A surface that mixes exposed aromatic and aliphatic side chains with charged ones poses a chemical problem: a binder must cover the greasy parts without leaving a charge buried and unpaired. The site here was such a surface, spread over the strands, helices and loops of the cytochrome c-type biogenesis protein CcmF C-terminal domain-containing protein from Luteolibacter luteus. Nothing was measured experimentally; all structures and binding effects were computational predictions.

Target sequence, possibly a single domain: MNPKPLHRSITFWSGIFVMGFITWAWRDSSMMTSGTHVGRVAGMNCEGFVGIRWFQKDTFFAQASFRRPLRSATRTPSFPIARIALVRGQGLPVDKHPSKRIPGLSEQNRIIGEMSYLRSENWIIFIPHWLLILAVAGTWAGVMAWRRRRIEKGLKGSSMGG

Starting binder, a 65-residue, three-helix minibinder: SDDDLILFFFGGDYEEILAELAEKDGDEDAKEALKQFKEAKKRYKSGKISVDEFLDELKEILDAF

In silico complex, binder last:
Amino acid sequence: MNPKPLHRSITFWSGIFVMGFITWAWRDSSMMTSGTHVGRVAGMNCEGFVGIRWFQKDTFFAQASFRRPLRSATRTPSFPIARIALVRGQGLPVDKHPSKRIPGLSEQNRIIGEMSYLRSENWIIFIPHWLLILAVAGTWAGVMAWRRRRIEKGLKGSSMGG
Amino acid sequence: SDDDLILFFFGGDYEEILAELAEKDGDEDAKEALKQFKEAKKRYKSGKISVDEFLDELKEILDAF
């Protein structure tokens, strides 16, 4: 009874492919802004983060997707760094909304600024790609180590028993 | 007001804001912008314009406001 090499397991390659996909999305977020509306949920991929917004009403765009160049792409690192955040509306007076783009803001901070003029029932969660990579890599490594220990215990038990 | 991502995710909120400004304050610029928003939305919902064309129209409406 021979244990499978770790590189031949479905779990091993699934983790590699998931991390590869997230890495590609991370690199893509330095050049493109993209998003999709499905039902009352919208997702975005931009400048080092994935953003998720849940609408209280049917979406303005219905089911739609877009993908356009990131305006700041020429000065954005290949693997941008964003932060994790959960942001709610602040109910700021809409007549105080600035009419012009504030220069130098990251896209994450720009979206946070827009959220402040919405009612508190609105929220967005920001998940940076670097954190997604760490979470998947940590889970993947833990599962691989746990599987390796169970295989080694099985081999020792079989040898001793047999 | 040339942020495609902002308009894609906050377009409906901007329509509600314009409606509030138009009704509450009687703002003529807000009334005109709201009218143009609704007309563009009708063309988008009927399939006459794409998401990209709709975003470009919304951007132009807000830039003029």

A script chose the substitutions, all in the binder, and each variant was made from the running best and compared with it.

The first variant was K41R, in helix 2, where the lysine lay against target F60. Incorporating it was predicted not to alter affinity, and it was not kept. Arginine made the same contact, probably because both side chains offer the ring a long aliphatic stem.

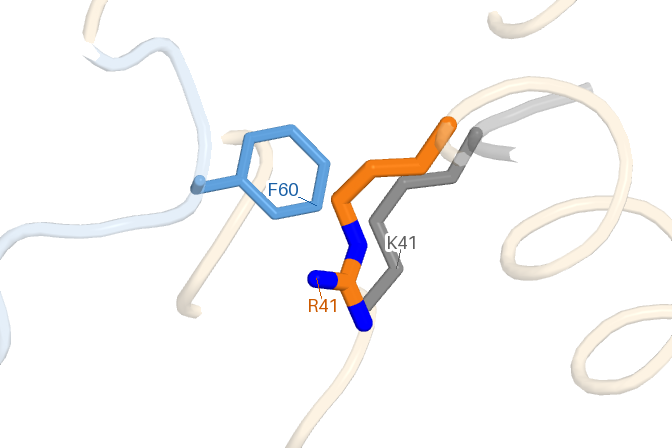
K41R beside target F60, with the old side chain in gray, the new one in orange and target residues in blue. In every panel, a dashed line is a polar contact in that particular model; the text goes by what most predictions agree on, which may be fewer bonds.

D4S and F8E came together in helix 1. D4 formed a salt bridge with target R68, while F8 lay across target G35, T36, H37, F61, A64, S65 and F66 and hydrogen-bonded to H37 through the backbone. The pair greatly weakened predicted binding and was dropped. No reliable binding geometry emerged. Burying a carboxylate in place of a phenyl ring was a plausible cause, though untested alone.

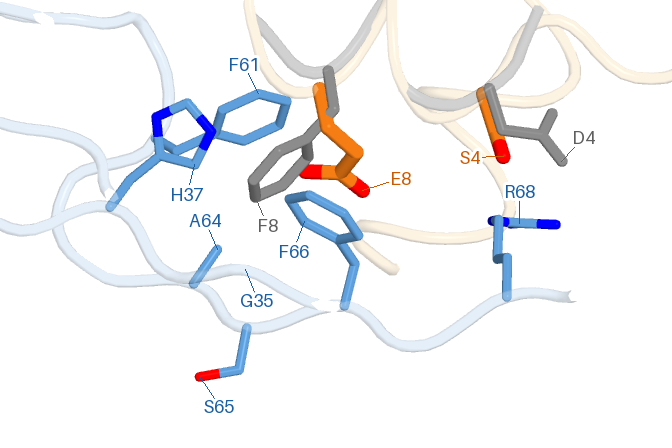
F8E and D4S with target H37, F61, F66 and R68.

I17Q and L18F lay further along helix 1, where I17 touched target V94 and L18 had no consistent partner. The computed outcome was a more stable complex, and this became the running best. Q17 stayed on V94 and F18 grazed target H97. Elsewhere, binder D27 paired with target K96 and binder F65 met H97. Broader coverage of this target loop may have helped, but neither substitution could be credited separately.

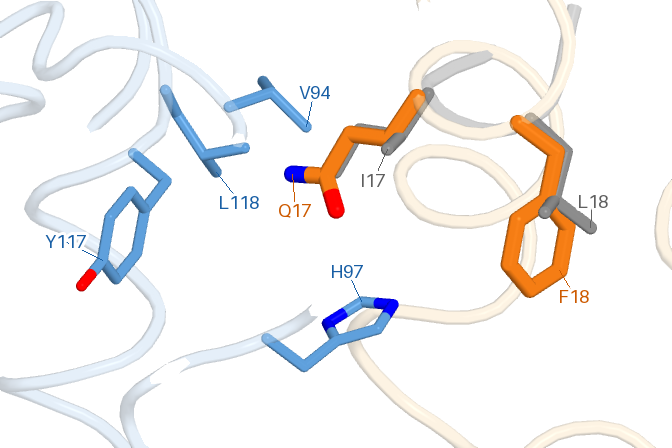
I17Q and L18F near target V94 and H97.

Next came F10L with Y44K. F10 sat among target R53, I111, E114, M115 and L118, and Y44, in helix 2, rested on target F61. This combination tended to worsen modelled binding severely and was discarded. The binder could not be placed with confidence; losing aromatic surface at either position might have been responsible.

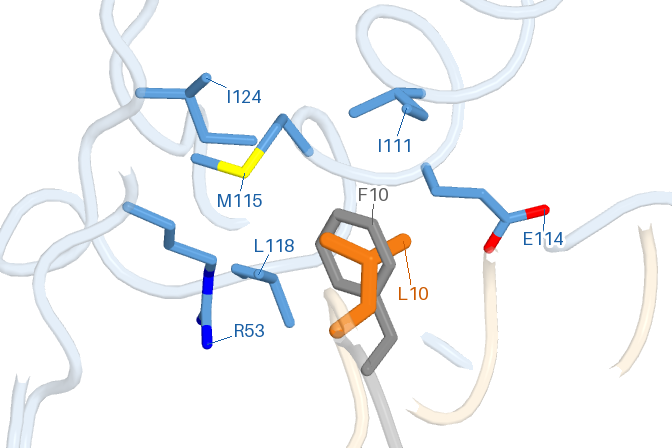
F10L among target R53, I111, E114, M115 and L118.

L7K replaced a helix 1 leucine that only brushed target F61. Incorporating it was predicted to reduce affinity sharply, so it was rejected. No trustworthy complex was obtained. So slight a contact did not explain the loss, although a charge beside the nonpolar face could have disturbed the interface or the binder's own packing.

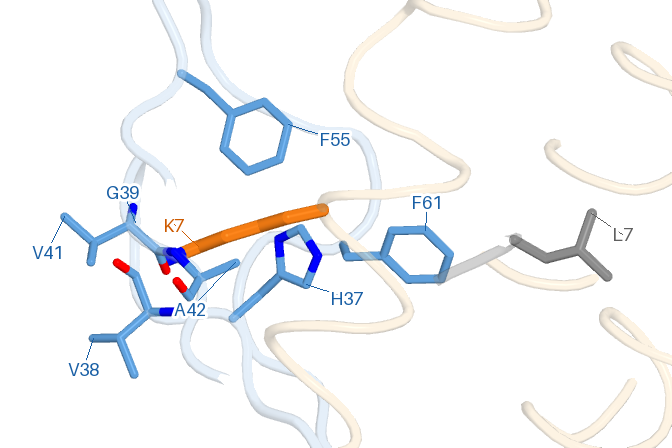
L7K, overlaid on the earlier design's pose, near target H37, F55 and F61.

D2Y was paired with D13W. D2, in the N-terminal loop, touched target R71 and made a backbone hydrogen bond to target R110; D13, in helix 1, formed a salt bridge with target R53 and touched target L118. These substitutions weakened predicted binding greatly and were not retained. Y2 moved to target H97, W13 found no stable partner, and binder D3 and K59 approached like charges on target E107 and R68. Either ring may have been too bulky for its position.

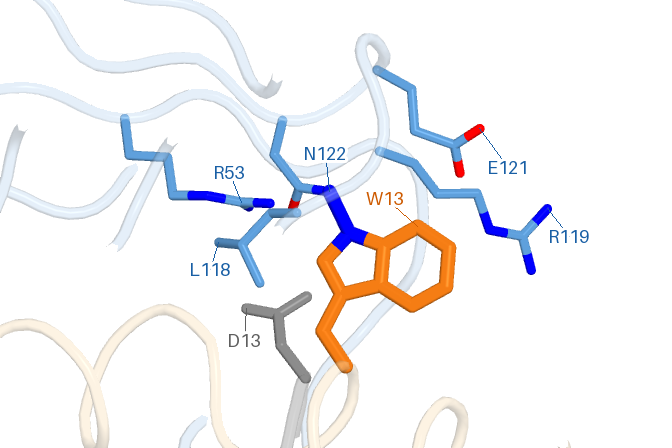
D13W near target R53 and L118.

F8V and L55V shortened both the helix 1 ring lying over the target's strands and a helix 3 leucine touching target F66. The predicted outcome was a strongly destabilized complex, and the running best stood. The binding arrangement became uncertain. Valine has less reach than either residue and suits helices less well, so it possibly left this patch underfilled.

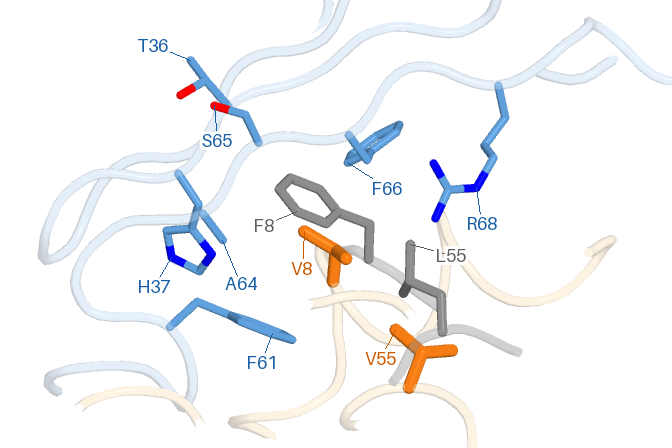
F8V and L55V with target H37, F61, A64 and F66.

In helix 3, D52S accompanied F54P. D52 lightly touched target F66 and R68, and F54 rested on target F60 and F61. The pair tended to worsen computed binding by a wide margin and was set aside. No dependable placement was found. Proline removes both the ring and a backbone NH within the helix, making it the likelier, though unproven, cause.

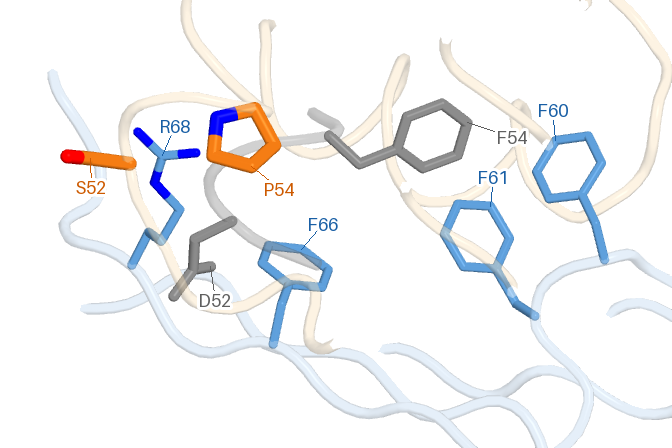
D52S and F54P, overlaid on the earlier design's pose, with target F60, F61, F66 and R68.

D2E and D13T altered the aspartates that contacted target R71 and R110, and target R53 and L118, respectively. Incorporating them was predicted to cut affinity substantially, and they were dropped. E2 added a salt bridge to target R101, while T13 hydrogen-bonded to R53 and kept L118. However, binder I6, D27 and L55 lost their contacts with target R110, K96 and F66. The local contacts did not explain the result; these wider losses may have contributed.

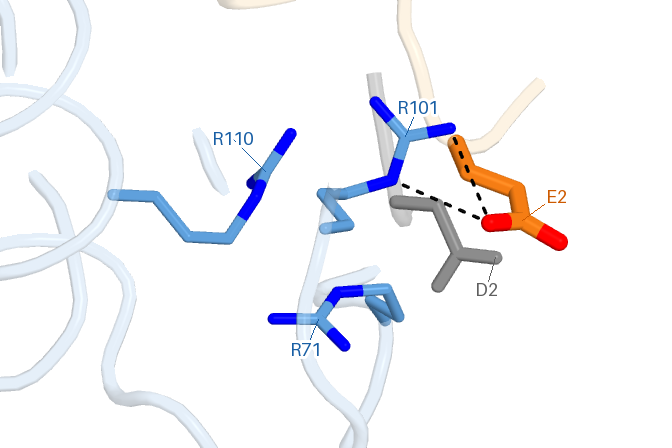
D2E with target R71, R101 and R110.

F65Y changed the C-terminal residue, whose ring lay against target K96 and H97. This substitution strengthened predicted binding and joined I17Q and L18F in the running best. Y65 kept H97 but left K96, as did binder D27. Binder Q17 gained a hydrogen bond to target R101 and D2 a backbone one to target E107, while binder K59 neared target R68. A more polar ring may suit this exposed end, although no hydroxyl contact accounted for the gain.

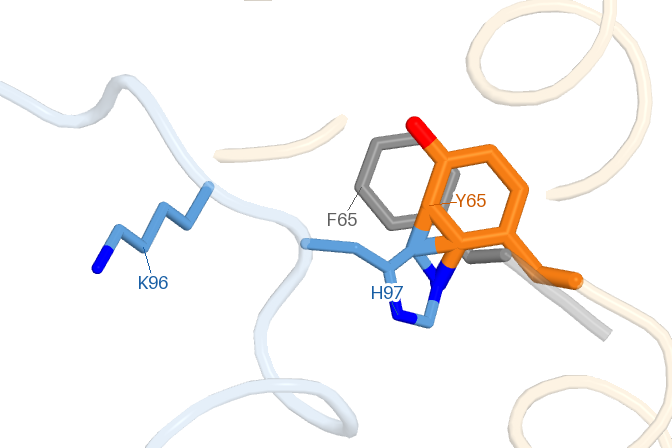
F65Y beside target K96 and H97.

F18H was combined with K41Y. By then F18 lay on target H97 and P98, and K41 still touched target F60. The modelled outcome was a much less stable complex, so neither was carried forward. Y41 retained F60, but H18 had no lasting contact, and binder Y14 lost its packing against target P98 and E114. The smaller, more polar imidazole may have covered the loop poorly, though K41Y could not be excluded.

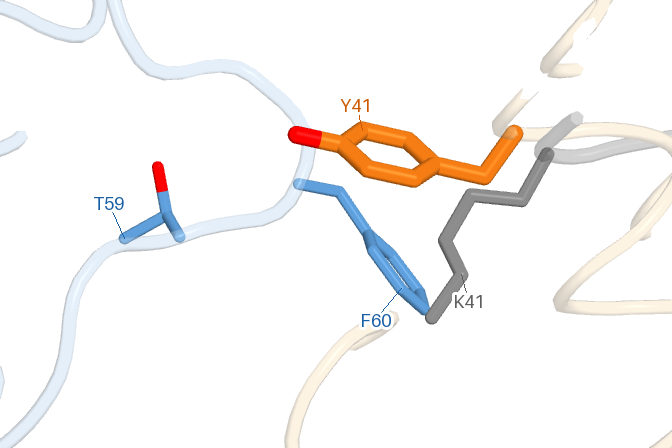
K41Y near target T59 and F60.

D13P and E15Q, both in helix 1, replaced the salt-bridge partner of target R53 and a glutamate lying on target F60. They tended to leave predicted binding alone and were not adopted. P13 kept target L118 and Q15 kept F60, while the salt bridge and the backbone hydrogen bond from binder F9 to R53 disappeared. Neither acidic charge therefore seemed essential, and the contacts did not reveal why proline was tolerated here.

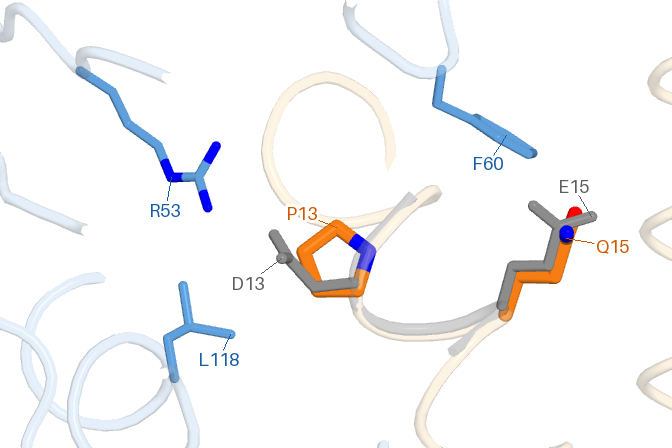
D13P and E15Q with target R53, F60 and L118.

D2G removed an aspartate that now made a backbone hydrogen bond to target E107, with the two negative charges close together. Incorporating it was not expected to alter affinity, and the running best was unchanged. G2 only skimmed target R71, E107 and R110. Relief of repulsion perhaps offset the lost contact, or the side chain simply mattered little.

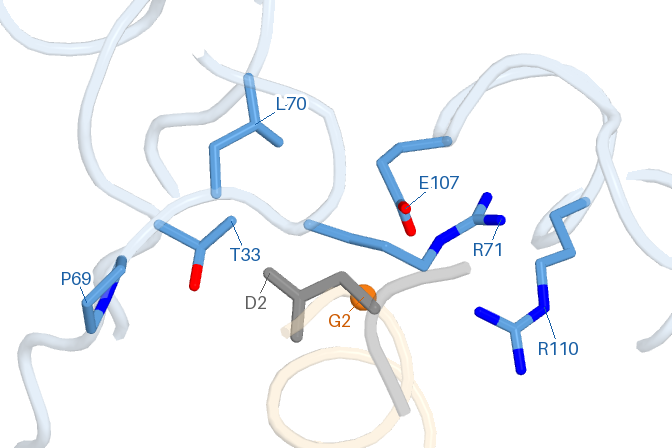
D2G near target R71, E107 and R110.

D2M and F8H changed that same aspartate beside target E107 and the ring spanning the target's strands and F61. Together they weakened computed binding greatly and were rejected. The binder shifted: M2 reached target H97, and H8 kept target F61, A64 and F66 but lost the H37 hydrogen bond. Binder L5 and I6 also left target C46 and R110. Like the earlier position 8 variants, this suggested a preference for a large nonpolar ring, though each included a second substitution.

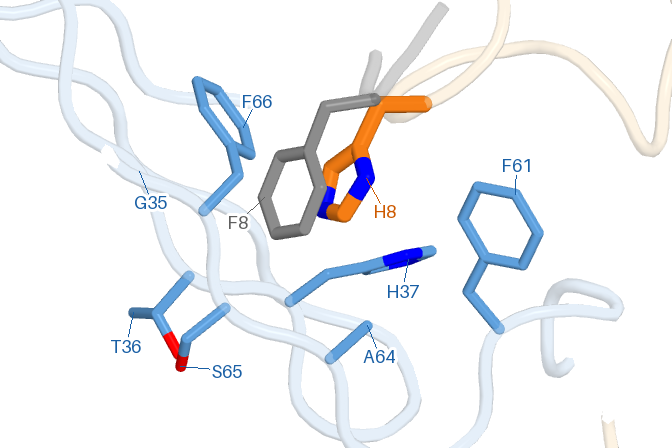
F8H with target G35, H37, F61, A64 and F66.

I6S and F10R both faced the target's helical segment. I6 touched target R110, I111 and E114, and F10 was surrounded by target residues including R53, I111, M115, L118 and I124. The predicted outcome was severe destabilization, and the variant was discarded. No credible docking remained. Serine would cover less nonpolar surface, and arginine would bring positive charge beside R53; either could have been costly.

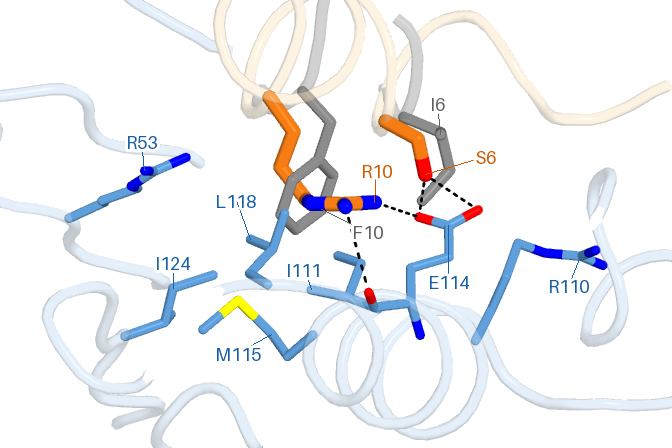
F10R and I6S with target R53, R110, I111, E114, M115 and L118.

D4A came with F9M. D4 was paired with target R68, while F9 touched target A42, G43, M44, R53 and I124. This combination tended to improve predicted binding and became the running best. A4 lay against target F66 and R68, and M9 kept A42, M44 and the backbone hydrogen bond to R53. Binder L62 gained a backbone hydrogen bond to target H97, and binder K59 no longer crowded R68. Helix-favoring alanine and flexible methionine may have let helix 1 seat better, but their effects were not separated.

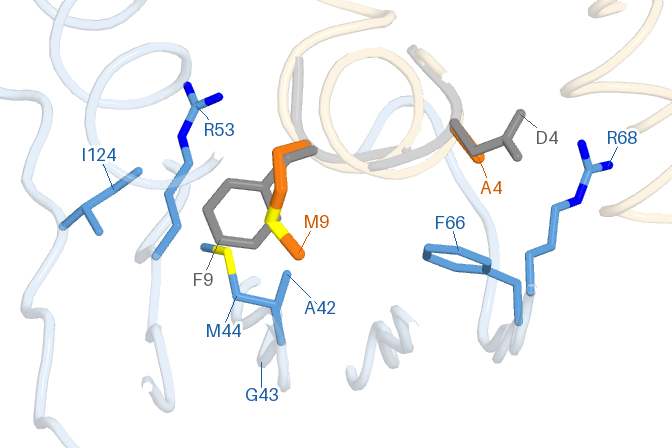
F9M and D4A with target A42, M44, R53, F66 and R68.

Y44F and Y65L each replaced a tyrosine. Y44 rested on target F61 and A62 and hydrogen-bonded to the A62 backbone; Y65 lay on target H97. Incorporating both was predicted to reduce affinity drastically, and they were not kept. The complex could not be modelled confidently. Loss of the hydroxyl at binder position 44, the ring at 65, or both may have been responsible.

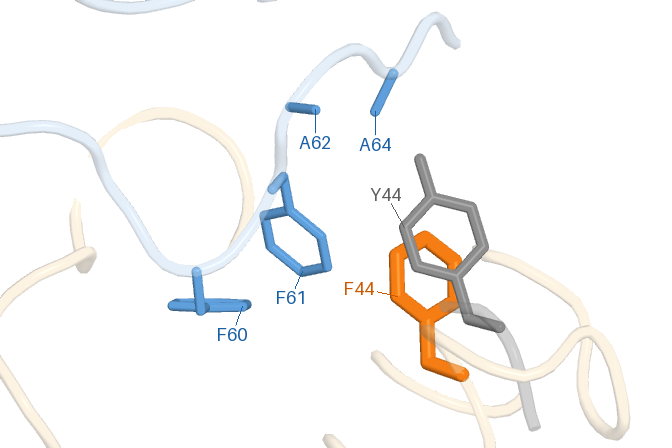
Y44F near target F60, F61, A62 and A64.

The best design overall carried D4A, F9M, I17Q, L18F and F65Y. It had a confidently modelled interface and was predicted to bind far better than the start.

Final sequence: SDDALILFMFGGDYEEQFAELAEKDGDEDAKEALKQFKEAKKRYKSGKISVDEFLDELKEILDAY

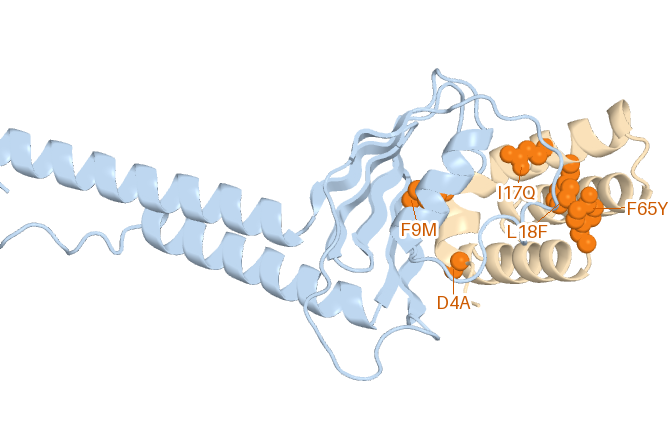
The final complex, with the target in pale blue, the binder in pale orange and side chains that differ from the start as orange spheres.

For this target, the predictions favored a nonpolar face on binder helix 1: phenylalanine at 8 over the target's strands, phenylalanine at 10 against target I111, M115 and L118, aliphatic residues at 5, 6 and 7, and alanine at 4 together with methionine at 9. Binder Y44, F54 and L55 covered target F60, F61 and F66, while binder Q17, F18 and Y65 lined the target loop from V94 to R101. Much of this rested on paired substitutions, with only the gain from F65Y and the loss from L7K isolated. Charge seemed negotiable at binder positions 2, 4, 13 and 15. The predictions argued against charged, polar or shorter side chains on the nonpolar face, larger ones at binder position 2, and proline at 54.